# Nanobody design against a Rathayibacter MafI family immunity protein

Target sequence, possibly one domain of the full protein: MDKKLQALREQQLSDLLERTIGMMNPDQAQRVTDYLDHGEYALCLDQLAYELSEIDEPLPTNVIQTIVSLGTTMGLDPRSWQVLRSE

Starting nanobody (VHH, 126 residues): QVQLQESGGGLVQAGGSLTLSCAVSGLPSRRYVIGWFRQAPGKEREFVAAILRFAPVTYYTDSVKGRFTISRDNAKNTVFLQMNSLKPEDTAVYYCAAMKLSNIGGLGSPELYEYWGQGTQVTVSS

The predicted pose of the binder on its target:
């Protein structure tokens, strides 16, 4: 991954994590943050979608839209986020 | 170089209030947790409260919930611990500490905090 794309992914996932970290317990947050800190952006997004799917309450629509957009752009399997429910 | 400096400790009557400050400088990123710990004489250092530098998310140990509030000043890189309804049991040296966000699952574990202040004494008299 070139440095410009890496910086973009870092920014995108950091911004998404900032908006969602308060929805997760510390153990969930640690698993997601660890992937981000190691530059595993695809795993970070996939783990985040999984952890958010464990929440009984609906998610903000803009969070889901951001996850879907990033996952599509990264060419990831949509199964990790297609089950997320909007508010 | 990372520096954490506590201030605001002192002597206060039971039922009183006190605000501690932690001046934070030199952290390499926003992905850090800033926590307060306290240590009473003869006891282990125990977790009190934490705030994420990264987002406005806070955590508290059960014994201080509803009495203590952790907050931050975005402009000055300062973290505050507002302590209300103080009890003699709150008497301790209070420490400010910082750890990486990727260790947040252990936010109550002092050994995971990389950086520590020197401590400030809080004494609550009955």
């Amino acid at each position: 991954m070139d440095k410009k794309l890496q910086a973009l992914r870092e920014q995108q996932l950091s911004d998404l994590l900032e908006r969602t970290i308060g929805m997760m317990n510390p153990d969930q947050a640690q698993r997601v943050t660890d992937y981000l800190d190691h530059g595993e952006y695809a795993l970070c997004l996939d783990q985040l979608a999984y952890e958010l799917s464990e929440i009984d309450e609906p998610l903000p629509t803009n969070v889901i839209q951001t996850i879907v957009s990033l996952g599509t752009t990264m060419g990831l399997d949509p199964r990790s986020w297609q089950v997320l429910r909007s508010e | 170089q990372v520096q954490l400096q506590e201030s605001g400790g002192g002597l206060v009557q039971a039922g009183g209030s006190l605000t501690l400050s932690c001046a934070v400088s030199g952290l390499p990123s926003r992905r850090y947790v800033i926590g307060w710990f306290r240590q009473a004489p003869g006891k282990e250092r125990e977790f009190v409260a934490a705030i994420l530098r990264f987002a406005p998310v806070t955590y508290y140990t059960d014994s201080v919930k509803g009495r203590f509030t952790i907050s931050r000043d975005n402009a000055k890189n300062t973290v505050f611990l507002q302590m209300n309804s103080l009890k003699p049991e709150d008497t301790a040296v209070y420490y400010c500490a910082a750890m990486k966000l990727s260790n947040i699952g252990g936010l109550g574990s002092p050994e995971l905090y990389e950086y520590w202040g020197q401590g400030t004494q809080v004494t609550v008299s009955s």

The site is a helical surface of the target. Its nonpolar residues, including Leu17, Ile21, Pro26 and Leu36, lie among acidic ones such as Glu10, Glu18 and Asp37. Numbering runs sequentially along each chain, without an antibody scheme, and all swaps are in the binder. Structures and outcomes alike are computed, not measured.

## 1. L107Y

Binder Leu107, in CDR3, rests against target Pro26. With Tyr here, predicted binding is essentially unchanged, and the starting design remains the running best. The ring also reaches Pro26, while binder Val57 loses target Gly22 and binder Ile104 loses its backbone hydrogen bond to target Gln30. The extra size seems to be tolerated without benefit.

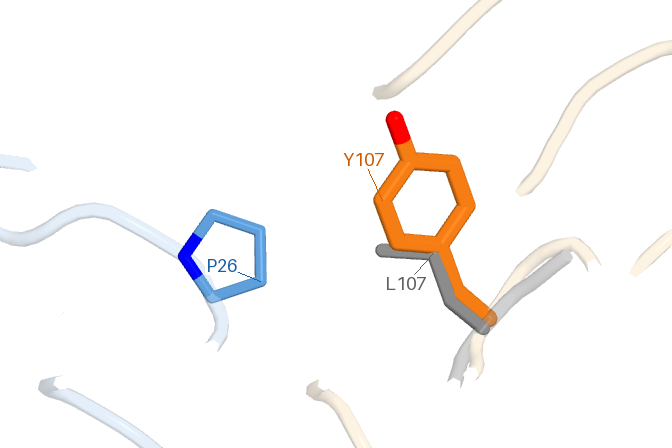
L107Y beside target Pro26, with the old side chain gray, the new one orange and target residues blue, as in all close-ups. Dashes in these pictures mark polar contacts in a single prediction; the text follows the consensus of the predictions, so the two can differ.

## 2. V57L

In CDR2, binder Val57 touches target Gly22. The mutant ranks lower and is dropped. Leu reaches target Ile21 as well, and binder Ser102 gains target Asp34, but binder Leu52 loses its contact with Ile21. The longer side chain may simply displace a useful neighbor.

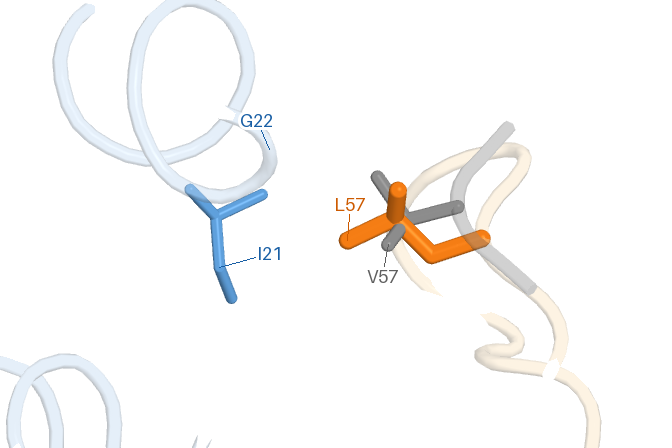
V57L with target Ile21 and Gly22.

## 3. R31T/S102Q

Binder Arg31, in CDR1, forms salt bridges with target Glu10 and Asp37, hydrogen-bonds to Ser14 and leans on Leu36. Binder Ser102, in CDR3, hydrogen-bonds to the same Asp37. Predicted binding is greatly reduced, so neither swap is kept. The complex cannot be modelled with confidence, and either swap could be responsible.

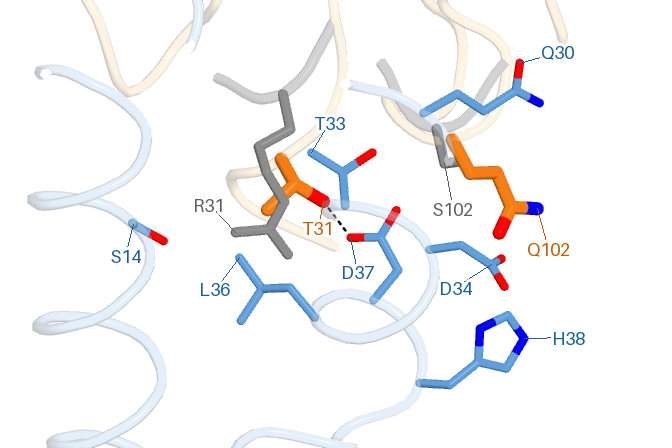
R31T/S102Q with nearby target residues, including Ser14, Leu36 and Asp37.

## 4. R53L/F54L

In CDR2, binder Arg53 has no consistent partner, while Phe54 lies across target Ser14, Leu17 and Glu18. This mutant is predicted to bind better and becomes the running best.

Leu53 also makes no lasting contact, and Leu54 keeps Leu17 and Glu18. Binder Arg30, already paired with target Glu18, adds a salt bridge to Asp15. Binder Ser102 gains target Asp34, and Val57 loses target Gly22. A smaller side chain at 54 may let the loops settle closer, but neither swap is tested alone.

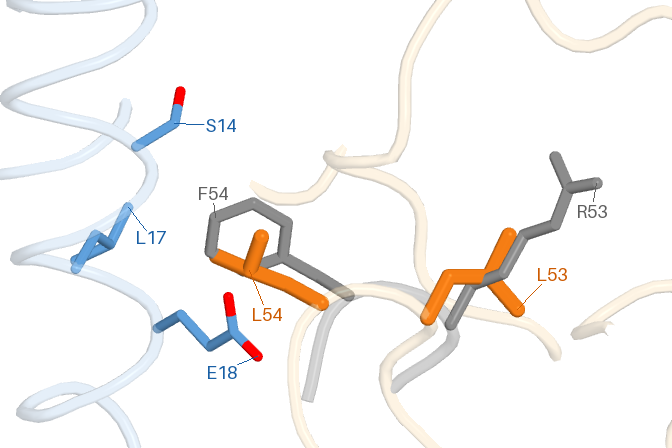
R53L/F54L near target Ser14, Leu17 and Glu18.

## 5. R31K

Binder Arg31 still contacts target Glu10, Ser14, Leu36 and Asp37. Lys ranks lower and is not kept. It retains the salt bridges and the Leu36 contact but lacks the Ser14 hydrogen bond, and binder Ser102 shifts its packing from target Asp34 to Asp37. Preserving the charge is evidently not enough, though the cause of the drop is uncertain.

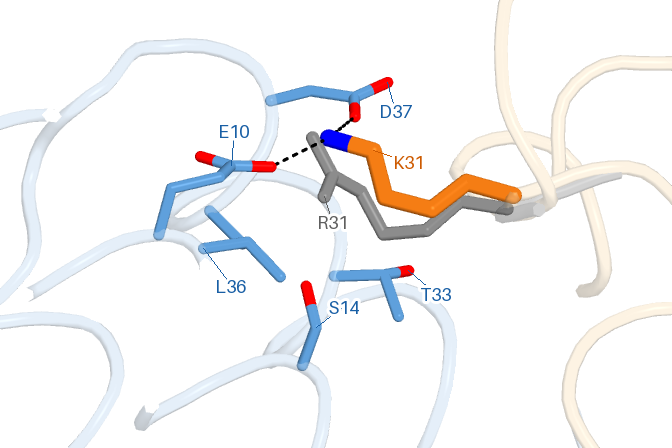
R31K with target Glu10, Ser14, Thr33, Leu36 and Asp37.

## 6. N103L

Binder Asn103, in CDR3, only grazes target Gln30. The mutant is predicted to bind far worse and is discarded. Leu grazes Gln30 too, so the contacts do not explain the result. Asn may support the loop's shape, since it adopts turn conformations more readily than Leu.

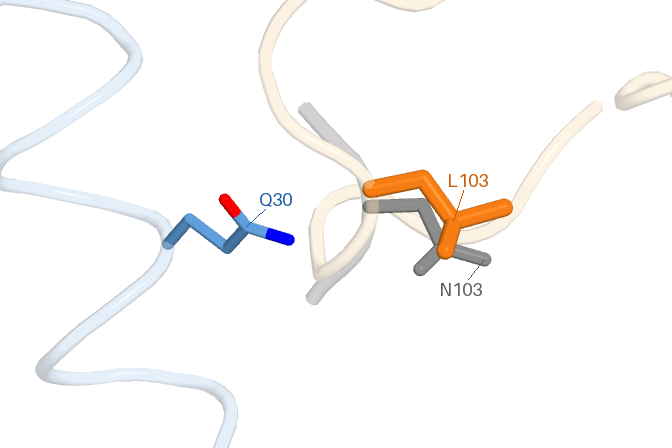
N103L near target Gln30.

## 7. G105R

Binder Gly105, in CDR3, makes a backbone hydrogen bond to target Gln30. Predicted binding is reduced, and the running best keeps Gly.

Arg preserves that bond, lies against target Asp27 and Gln30, and forms a salt bridge with Asp27. Binder Ser102 gains a backbone hydrogen bond to Gln30, but Ile104 loses target Ala29. The long side chain may disturb the loop's fit by more than the salt bridge repays.

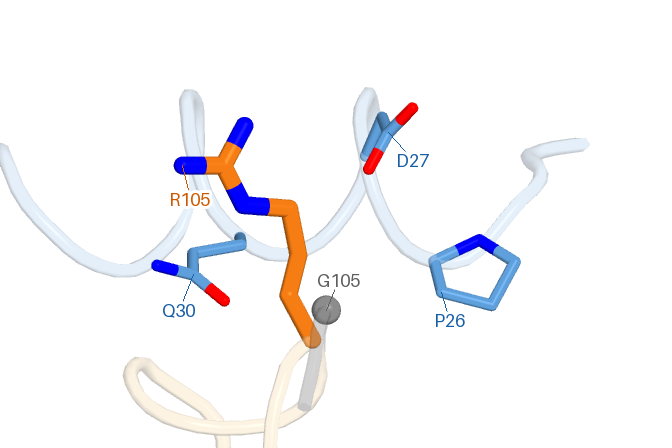
G105R with target Pro26, Asp27 and Gln30.

## 8. N103I

Binder Asn103, at the fringe of target Gln30, now becomes Ile. The mutant ranks far lower and is dropped. Its placement on the target is unreliable. A β-branched residue restricts the backbone, so this result also fits a structural role for Asn.

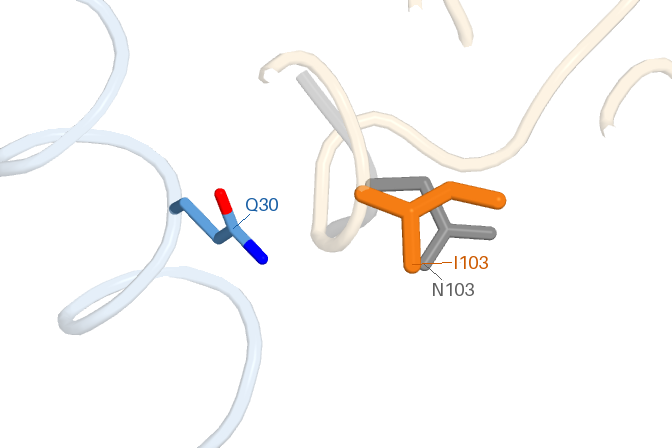
N103I near target Gln30.

## 9. V57P

In the running best, binder Val57 just brushes target Ile21 and Gly22. Pro sharply reduces predicted binding and is not kept. It sits against Gly22, but binder Arg30 loses its salt bridge to target Asp15, and Ile104 its backbone hydrogen bond to target Gln30. Losses in both other loops suggest that the rigid ring alters CDR2 and shifts how the nanobody sits.

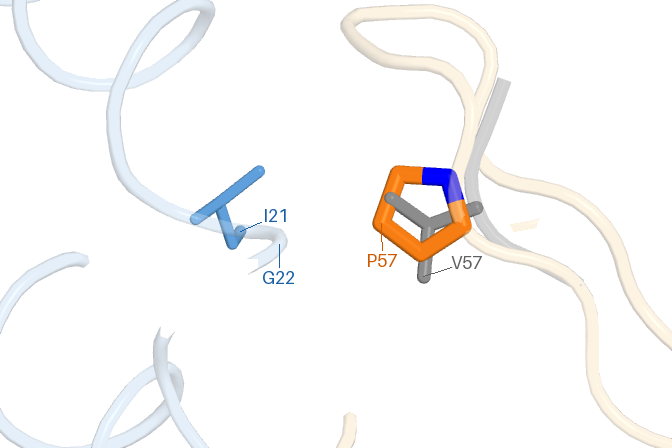
V57P with target Ile21 and Gly22.

## 10. L54H

Binder Leu54 covers target Leu17 and Glu18. With His, the design is predicted to bind much worse, so Leu stays.

His keeps those contacts, touches target Ser14 and hydrogen-bonds to its backbone, while binder Ala55 reaches Glu18. However, binder Arg30 loses its salt bridges to target Asp15 and Glu18, and Ile104 loses its backbone bond to target Gln30. A polar ring probably suits the Leu17 patch poorly and may unsettle Arg30.

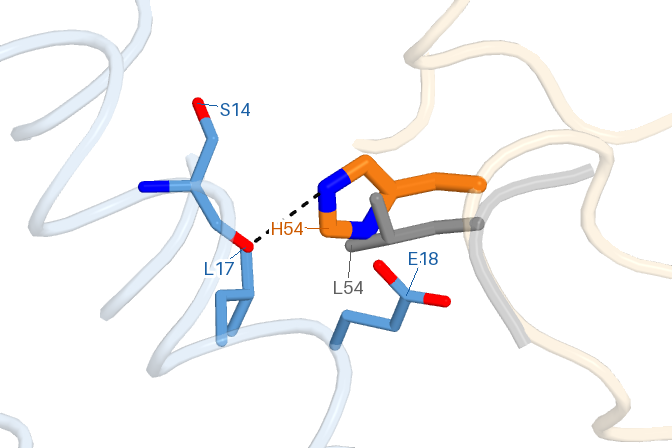
L54H with target Ser14, Leu17 and Glu18.

## 11. L101F

Binder Leu101, in CDR3, nestles against target Ile21 and Thr33. The mutant ranks far lower and is set aside. No dependable binding arrangement emerges. Phe is hydrophobic too, but its flat ring may be too large for this space.

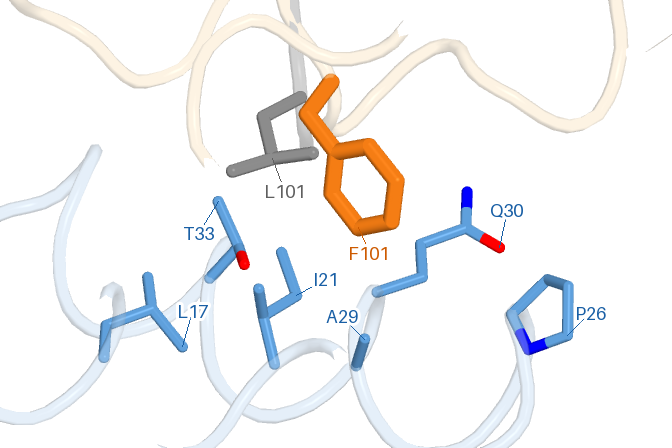
L101F among target residues including Leu17, Ile21 and Thr33.

## 12. L101N

The same binder Leu101, against target Ile21 and Thr33, becomes Asn. Predicted binding is greatly reduced, and Leu is retained. The modelled complex is again uncertain. Asn is close to Leu in shape but polar, so the two mutants together suggest that both size and hydrophobicity matter.

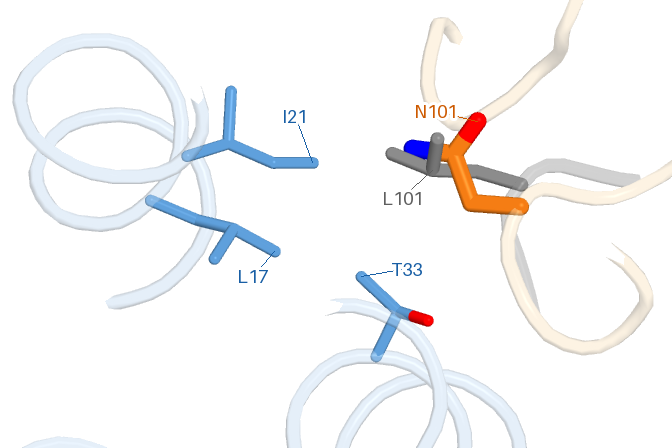
L101N with target Leu17, Ile21 and Thr33.

## 13. R31Q/N103D

Binder Arg31 pairs with target Glu10 and Asp37 and contacts Ser14 and Leu36, while Asn103 skims Gln30. The mutant is predicted to bind far worse, and both swaps are dropped. There is no trustworthy model to inspect. Asp brings negative charge toward an acidic surface, and other replacements of Asn103 fare badly alone, so the loss cannot be pinned on Gln31.

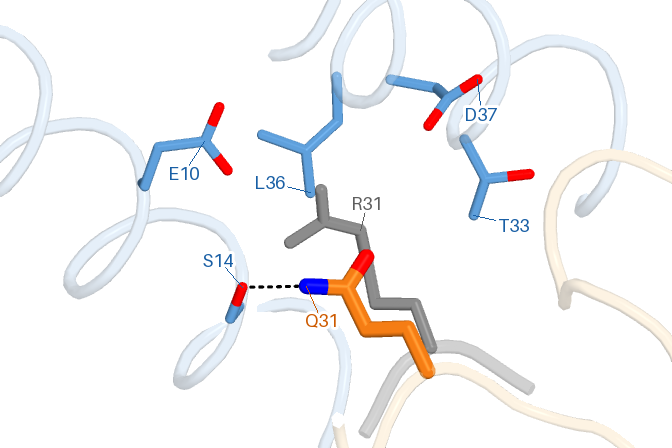
The R31Q swap with target Glu10, Ser14, Thr33, Leu36 and Asp37.

## 14. G105A

Binder Gly105 meets target Gln30 through its backbone hydrogen bond. Ala improves predicted binding, and the mutant becomes the running best. The bond survives, and the residue now fits against target Asp27 and Gln30 with no contacts lost elsewhere. A methyl group probably fills a small gap and steadies the loop without the bulk of Arg.

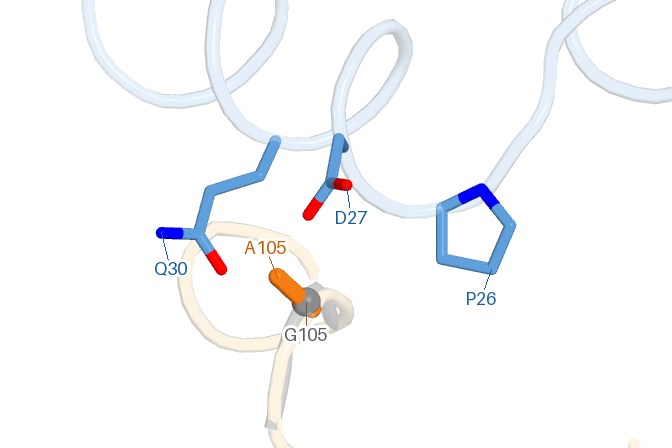
G105A with target Pro26, Asp27 and Gln30.

## 15. Y59L/I104L

Binder Tyr59, in CDR2, lies against target Pro26. Binder Ile104, in CDR3, contacts Pro26, Ala29 and Gln30 and makes a backbone hydrogen bond to Gln30. The mutant ranks far lower and is not carried forward. It cannot be positioned reliably on the target. Both swaps may spoil the fit around Pro26, but their effects cannot be separated.

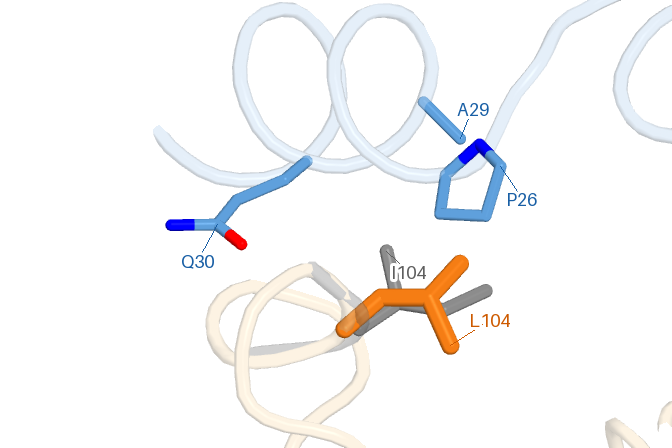
The I104L swap with target Pro26, Ala29 and Gln30.

## 16. R31L

Binder Arg31 has salt bridges to target Glu10 and Asp37, a hydrogen bond to Ser14 and a contact with Leu36. With Leu, the design is predicted to bind better and takes over as the running best.

Leu keeps only the Leu36 contact. Binder Lys100 now forms a salt bridge with target Asp37, Leu101 gains a backbone hydrogen bond to target Thr33, and Leu54 reaches target Ser14. Leu probably suits Leu36 while freeing Asp37 for another partner, which Lys31, still paired with Asp37, does not do.

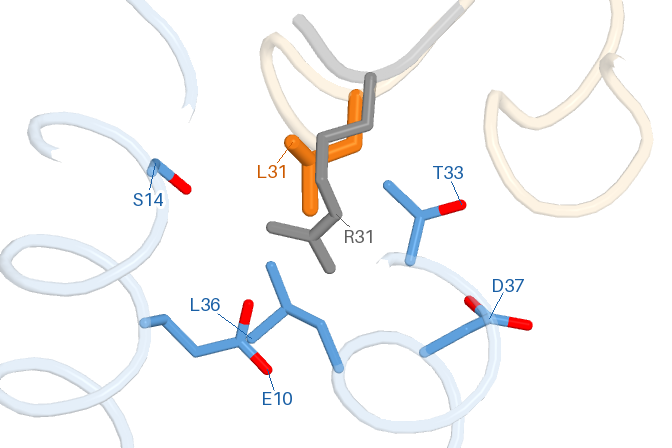
R31L with target Glu10, Ser14, Thr33, Leu36 and Asp37.

## What this target wants from a binder

The best design overall carries R31L/R53L/F54L/G105A. It ranks far higher than the start, and its interface is predicted with confidence.

Final sequence: QVQLQESGGGLVQAGGSLTLSCAVSGLPSRLYVIGWFRQAPGKEREFVAAILLLAPVTYYTDSVKGRFTISRDNAKNTVFLQMNSLKPEDTAVYYCAAMKLSNIAGLGSPELYEYWGQGTQVTVSS

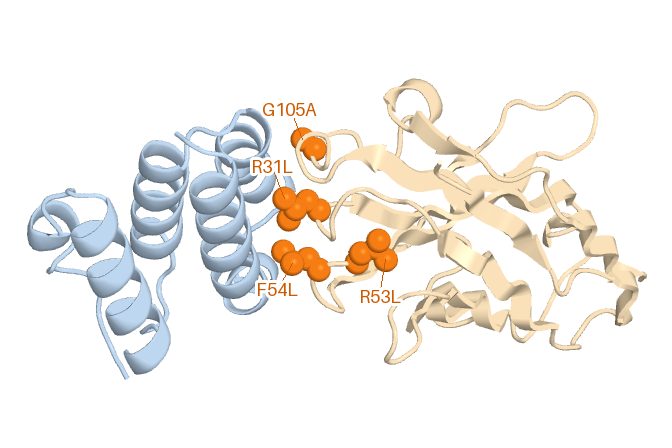
The final complex, with the target pale blue, the binder pale orange and side chains that differ from the start as orange spheres.

The predictions favor medium-sized aliphatic side chains on the target's nonpolar patches: binder Leu31 on Leu36, Leu54 on Leu17, and Leu52 and Leu101 on Ile21. Binder Tyr59 and Ile104 cover target Pro26, and a small Ala105 fits beside Asp27. Polar contacts complete the modelled interface. Binder Arg30 pairs with target Asp15 and Glu18, Lys100 and Ser102 engage Asp37, and the CDR3 backbone hydrogen-bonds to Gln30 and Thr33.

They also favor keeping binder Asn103 and Val57, although these make little contact. Swaps to avoid are Phe or Asn at 101, His at 54, Leu or Ile at 103, Leu or Pro at 57, Lys at 31 and Arg at 105. Even on this acidic surface, an added salt bridge does not guarantee better predicted binding, so each swap should be judged by its effect on the whole interface.